# Side-chain substitutions in a minibinder against ATP synthase subunit delta

A helical surface that mixes hydrophobic side chains with charged ones poses a chemical problem: a binder must cover the former without stranding the latter away from water or a polar partner. Here that surface belonged to ATP synthase subunit delta from Alphaproteobacteria. All structures were computed, and every effect on binding is a prediction drawn from them, not a measurement.

Target sequence: MQKISKFKTASVYARAWLDAAKDKKIEDKAFEEAKLLKAAYNQDSALWNLLAAPGDDRKIQRKIIENLAKKTNLSSITAETLALIAENGKLKATGLILDEFIKLYYQDKGIVEVRVETAVELTAAQDKKLRSVLETKLKAPILLEYTVKPEVLGGLRVRFKSFLIDDTLESKLGRIGQLIKSGSQ

Starting minibinder, 88 residues: MSTLEKFLIVALLLKLISQDPDYYEEFKEKAREKYGVNPERYTKQAAVNFALDLIDENPNLSLEEIKEKLEEHYEEFKKKKKKKKKKK

Predicted structure:
Amino acid sequence: MQKISKFKTASVYARAWLDAAKDKKIEDKAFEEAKLLKAAYNQDSALWNLLAAPGDDRKIQRKIIENLAKKTNLSSITAETLALIAENGKLKATGLILDEFIKLYYQDKGIVEVRVETAVELTAAQDKKLRSVLETKLKAPILLEYTVKPEVLGGLRVRFKSFLIDDTLESKLGRIGQLIKSGSQ
Amino acid sequence: MSTLEKFLIVALLLKLISQDPDYYEEFKEKAREKYGVNPERYTKQAAVNFALDLIDENPNLSLEEIKEKLEEHYEEFKKKKKKKKKKK
């Protein structure tokens, strides 16, 4: 119950953020900022948790976030989004909101996210060939994410990450299987 | 210094003041005196401003060097407090 509520909250804020950024024609900049904020969050989430500490001062939390966003040169749309999250007491959901924004951006641009697990780093030529094959088969731009796993003997594994917001195990397995069957013909 | 690195420096200072109530009070005083804001409400804002001012005052220092300066500031505070304790 609580997990579903946090996901619904993240979807609402992320959609509003993307819509506002597109209206101002800065969604590409907002996307780069979301990636920077997510990287900061992953390295140290303490800022968001400490600013979200219990209290009645949501308007003060908003002002602190606005000041930080402006002094770090975030775009006005991204700064206002963070400020709104703070004012509504949702700072603890910031990581999920960032994840959802990035996902919605990929969906909006038609980008298919693909994870490649390999024993060693691919050469530039191998990367180019793999990207070309996937783009041709999927008829979509591709984002490749490499993970080096030395135990993957004799090859590489390709996983597709373009899922609908429905994250059930059966849905995930069905979509992966469908894409693999399509590609193997 | 990148936007990412600025956020990390601010996070470090907020952690330090959250871990030590006496250090939090140091920034309460800075809120009143240096930044001219209500110390009962804006201590965290004073801390954020302090961290960002430190970065702006040291444009050629690396992330690690700024972290060292913040940790040095905290250690100097602890030494002053310990010294006051011995005066009884």

The binder's helix 1 lay against target residues including Leu37, Leu47 and Trp48, and its helix 3 against target Ile60, Ile64 and Leu68. Each trial altered the parent sequence, meaning the best binder so far.

1. The substitutions p.Val48Leu and p.Asn49Glu changed helix 3, where Val48 had rested on target Leu68 and Asn49 had hydrogen-bonded to target Asn67. The pair was predicted to destabilize the complex greatly. Leu48 touched target Asn67 and Leu68, but Glu49 only grazed that asparagine. The lost hydrogen bond or the added bulk could have been responsible.

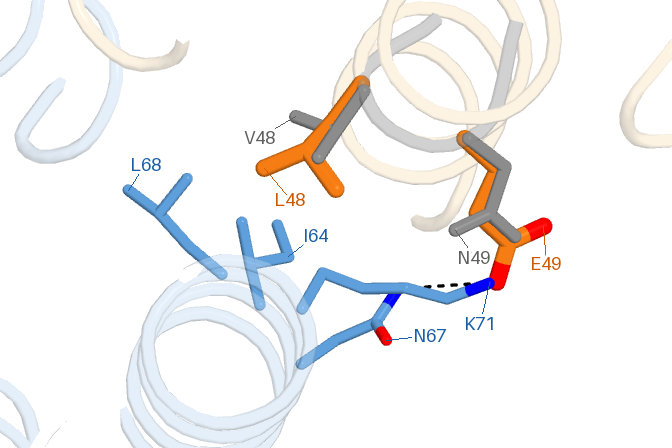
Binder substitutions p.Val48Leu and p.Asn49Glu (old side chains gray, new orange) with target Ile64, Asn67, Leu68 and Lys71 (blue). Here and below, any dashes link polar atoms that lie close in one sampled model; the discussion ignores those that don't recur across predictions.

2. In helix 1, p.Ala11Ser replaced a methyl group that had scarcely reached target Asp44 and Leu47. It was predicted to stabilize the complex and entered the parent sequence. Ser11 fitted against both residues and hydrogen-bonded to the aspartate. Its hydroxyl probably gave the carboxylate a partner at little cost in space.

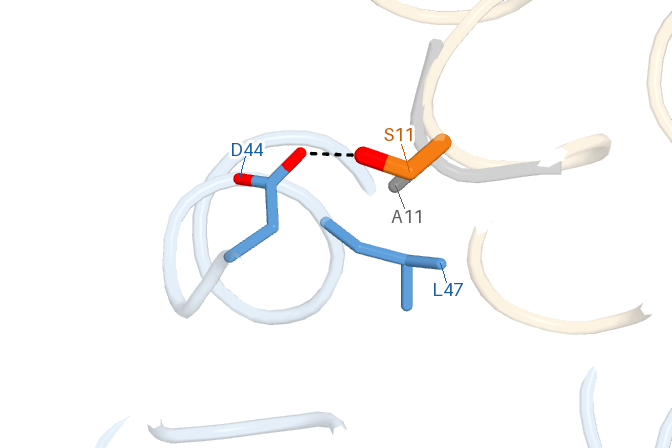
Substitution p.Ala11Ser beside target Asp44 and Leu47.

3. Next, p.Phe7His was combined with p.Gln45Arg. Phe7 in helix 1 had nestled among target Leu37, Leu47, Trp48, Leu68 and Thr72, while Gln45 in helix 3 had touched target Ile64. Severe destabilization was predicted, and the binder could not be placed reliably. A polar ring plausibly suited the hydrophobic pocket poorly, although the arginine may also have contributed.

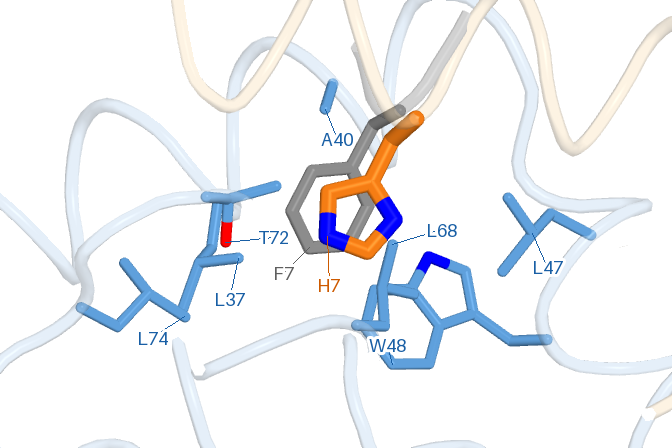
Substitution p.Phe7His, with the variant laid onto the parent's pose, among target residues including Leu37, Trp48 and Leu68.

4. The substitution p.Leu52Ala shortened a helix 3 side chain that had leaned on target Leu68 and Lys71. This was predicted to destabilize the complex sharply. Ala52 reached only the lysine, and the salt bridge from binder Asp56 to target Lys71 disappeared. Leucine apparently both covered hydrophobic surface and supported neighboring contacts.

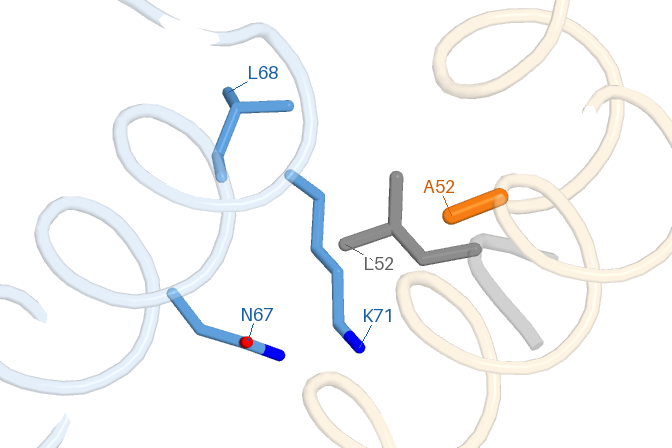
Substitution p.Leu52Ala with target Asn67, Leu68 and Lys71.

5. Helix 1 received p.Phe7Met and p.Leu8Met, where Phe7 had occupied its pocket and Leu8 had lain against target Gln43. The predicted complex was much less stable. Met8 preserved the glutamine contact, whereas Met7 kept the target leucines but lost target Trp48 and Thr72. A flexible chain may have replaced the broad ring poorly, though neither substitution was tested alone.

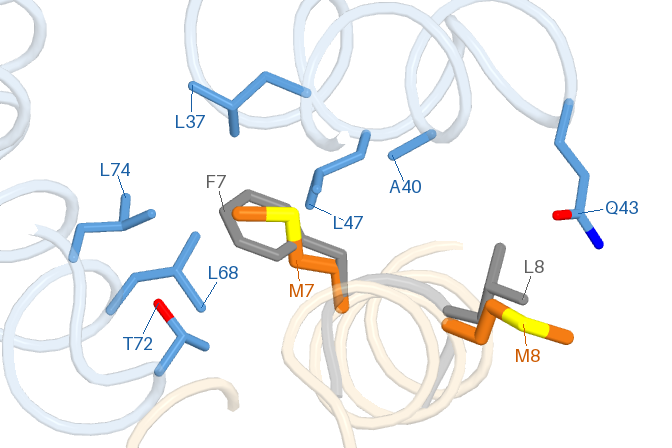
Substitutions p.Phe7Met and p.Leu8Met with target residues including Leu37, Gln43, Leu47 and Leu68.

6. With p.Ser11Tyr, a phenol replaced the small hydroxyl that had bonded to target Asp44 beside target Leu47. The change was predicted to destabilize the complex severely, and no dependable binding arrangement emerged. Since alanine and serine had both fitted, tyrosine was probably too large.

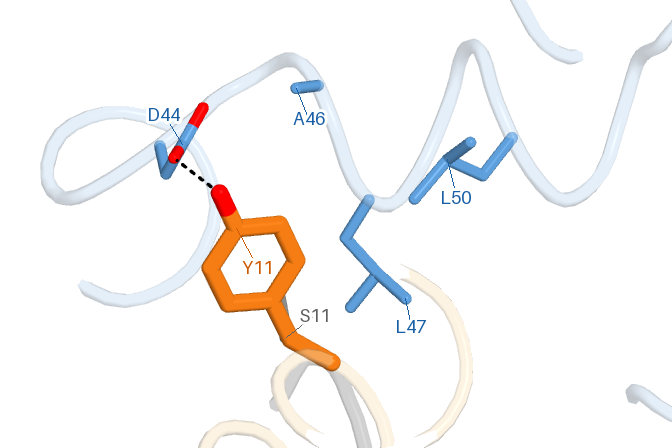
Substitution p.Ser11Tyr with target Asp44, Ala46, Leu47 and Leu50.

7. In helix 3, p.Lys44Thr removed a lysine that had hydrogen-bonded to the backbone of target Leu50 and formed a salt bridge with target Asp56. A large loss of complex stability was predicted. Thr44 made neither interaction and touched target Ile64 instead, presumably because it lacked lysine's reach and charge.

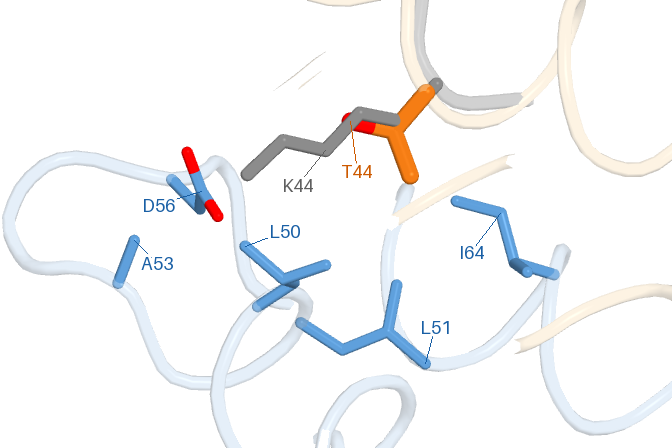
Substitution p.Lys44Thr with target residues including Leu50, Asp56 and Ile64.

8. The pair p.Arg41Leu and p.Lys44Pro replaced that same lysine and a helix 3 arginine that had paired with target Asp57 and touched target Ile60. It was predicted to destabilize the complex greatly, leaving the binder's placement uncertain. Losing both positive charges was a likely cause, and proline may also have distorted the helix.

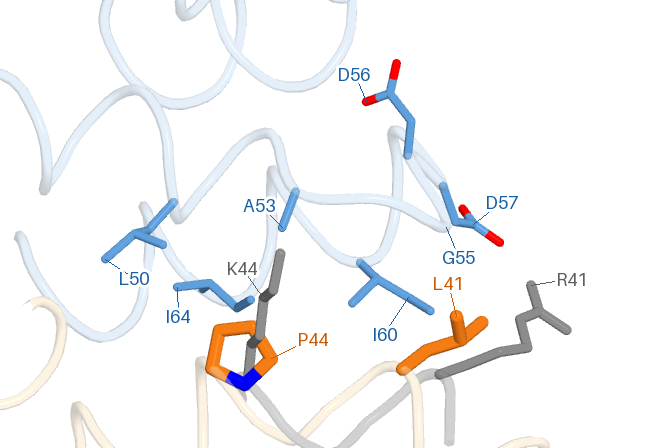
Substitutions p.Arg41Leu and p.Lys44Pro with target residues including Leu50, Asp56, Asp57 and Ile60.

9. Also in helix 3, p.Tyr42Trp and p.Asp53Leu replaced a tyrosine resting on target Ile60 and an aspartate brushing target Lys71. The prediction was a far less stable complex. Neither new side chain held a consistent target contact. The larger ring may not have fitted, but the two effects could not be separated.

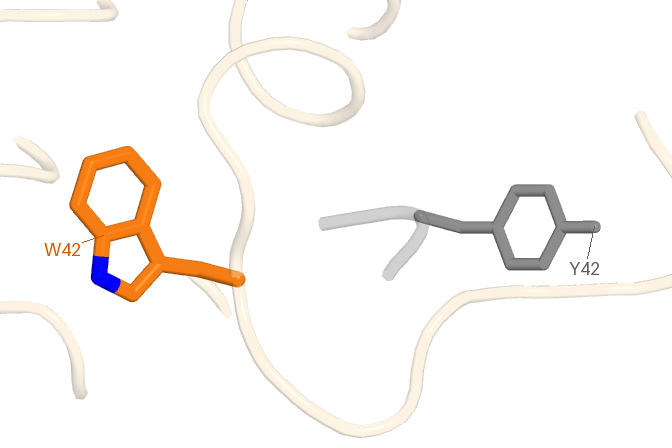
Substitution p.Tyr42Trp, with the old binder laid onto the new pose and no target residue close enough to draw.

10. On its own, p.Phe7Val removed the ring from the pocket lined by target Leu37, Trp48 and Leu68. It was predicted to destabilize the complex. Val7 touched only target Ala40, suggesting that hydrophobicity was insufficient without the size and shape to fill the pocket.

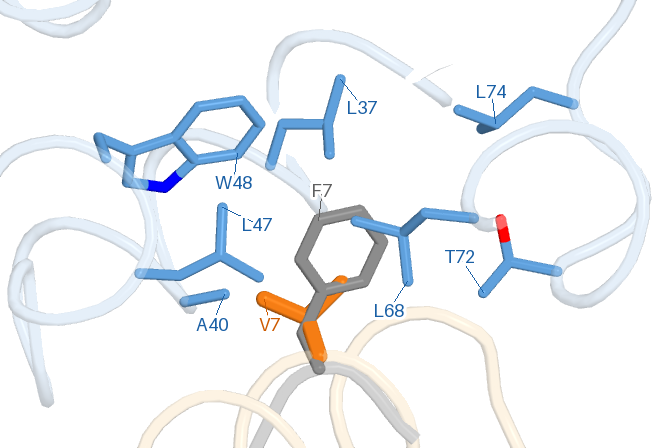
Substitution p.Phe7Val with target residues including Leu37, Ala40, Trp48 and Leu68.

11. The substitutions p.Leu4Lys and p.Gln45Glu altered both contacting helices. Leu4 had covered target Ala39 and Ala40, and Gln45 had met target Ile64. Together they were predicted to stabilize the complex, and both joined the parent sequence. The old contacts persisted, while Lys4 hydrogen-bonded to target Gln43 and Glu45 formed a salt bridge with target Lys63. Either added polar interaction could have explained the gain.

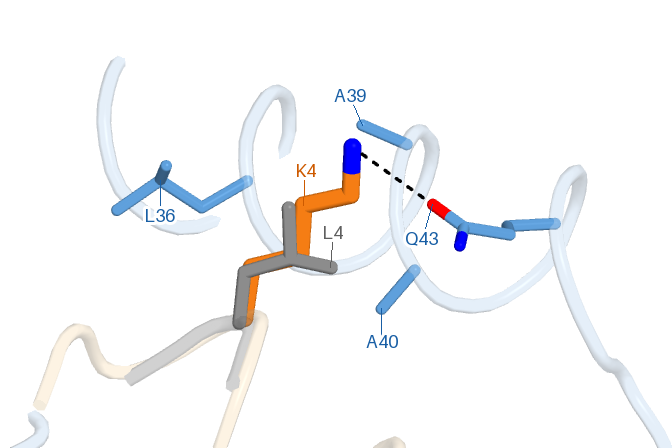
Substitution p.Leu4Lys with target Leu36, Ala39, Ala40 and Gln43.

12. This trial paired p.Leu14Met with p.Arg41Trp. Leu14 in helix 1 had contacted target Leu47 and Leu51, and Arg41 had bridged to target Asp57. Strong destabilization was predicted. Met14 exchanged target Leu51 for Leu50, and Trp41 lay against target Asp57 and Ile60 without a salt bridge. The missing charge, the shifted packing or both were probably costly.

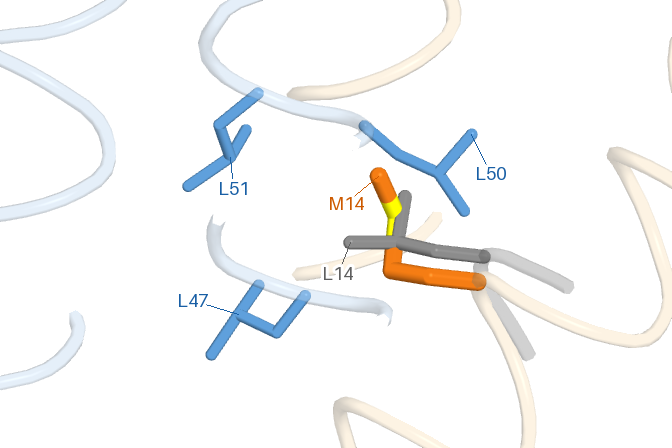
Substitution p.Leu14Met with target Leu47, Leu50 and Leu51.

13. The substitution p.Arg41Lys, at the partner of target Asp57, accompanied p.Tyr74Arg, at a helix 4 position with no lasting target contact. The combination was predicted to stabilize the complex and became the parent sequence. Lys41 kept the salt bridge and settled against target Asp57 and Ile60, while Arg74 remained unengaged. A better fit of lysine seemed the likelier explanation, although an indirect contribution from Arg74 was not excluded.

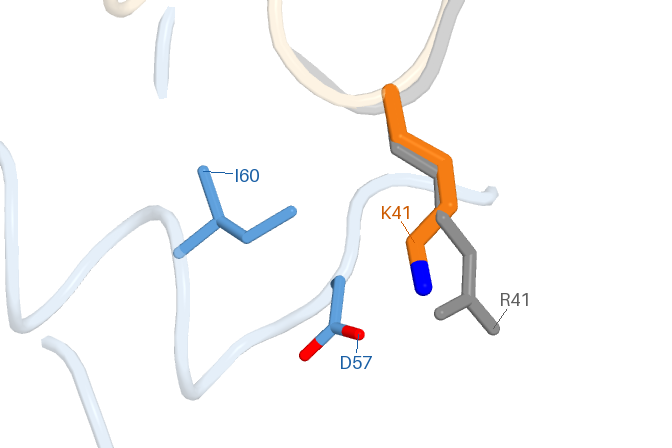
Substitution p.Arg41Lys with target Asp57 and Ile60.

14. In helix 1, p.Phe7Ala truncated the ring in the pocket, and p.Ser18Asp replaced a serine touching target Leu50. They were predicted to destabilize the complex greatly, and no trustworthy placement was obtained. An emptied pocket and a charge beside a leucine were both plausible penalties.

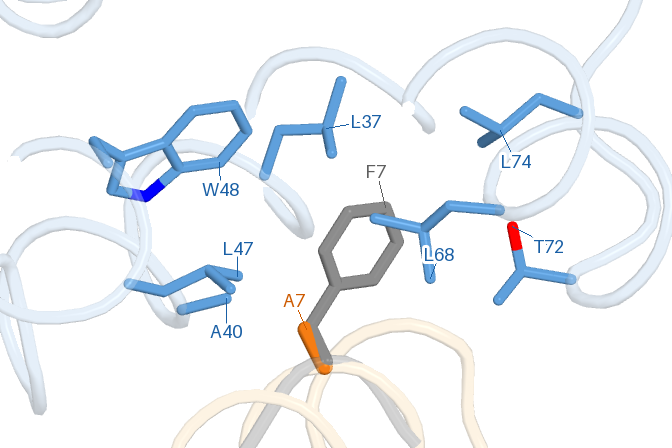
Substitution p.Phe7Ala with target residues including Leu37, Trp48, Leu68 and Leu74.

15. The substitutions p.Gln19Glu in helix 1 and p.Val37Lys in a loop changed residues without persistent target contacts. Predicted stability was essentially unchanged, and the parent sequence was retained. Neither new residue engaged the target steadily, which probably explained the indifference.

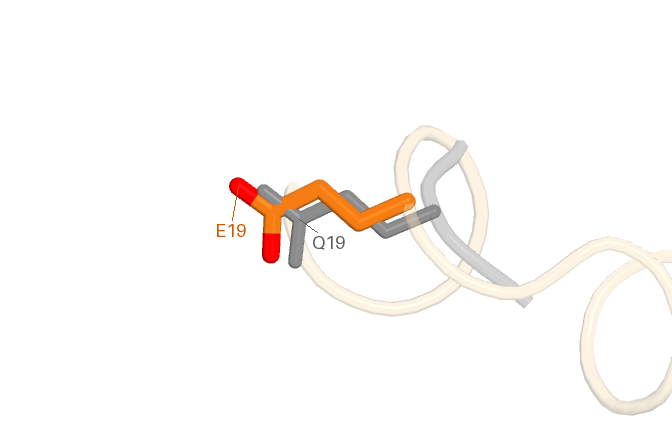
Substitution p.Gln19Glu, with no target residue close enough to draw.

The best design came from trial 13 and carried p.Leu4Lys, p.Ala11Ser, p.Arg41Lys, p.Gln45Glu and p.Tyr74Arg. Its interface was modeled with confidence, and its complex was predicted to be far more stable than the starting one.

Final sequence: MSTKEKFLIVSLLLKLISQDPDYYEEFKEKAREKYGVNPEKYTKEAAVNFALDLIDENPNLSLEEIKEKLEEHREEFKKKKKKKKKKK

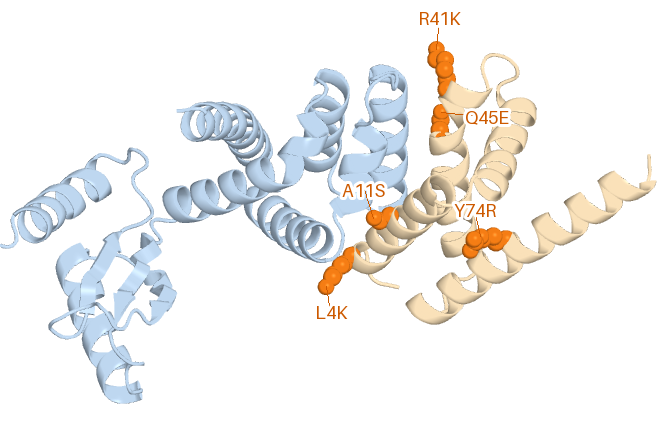
The final complex, with the target pale blue, the binder pale orange and side chains that differ from the start as orange spheres.

The predictions favored a closely fitted hydrophobic center bordered by complementary polar groups. On binder helix 1, this meant phenylalanine at position 7 for the pocket around target Trp48, and a small hydrogen-bonding residue at 11 for target Asp44. On helix 3, it meant leucine's bulk at 52 and a long cation at 44 for target Asp56. Paired substitutions gave less direct support to binder Lys4, Leu14, Lys41 and Glu45, facing target Gln43, Leu51, Asp57 and Lys63 respectively. The predictions argued against smaller or more polar residues at binder position 7, bulk at 11, truncation at 52, and removing the positive charge at 41 or 44.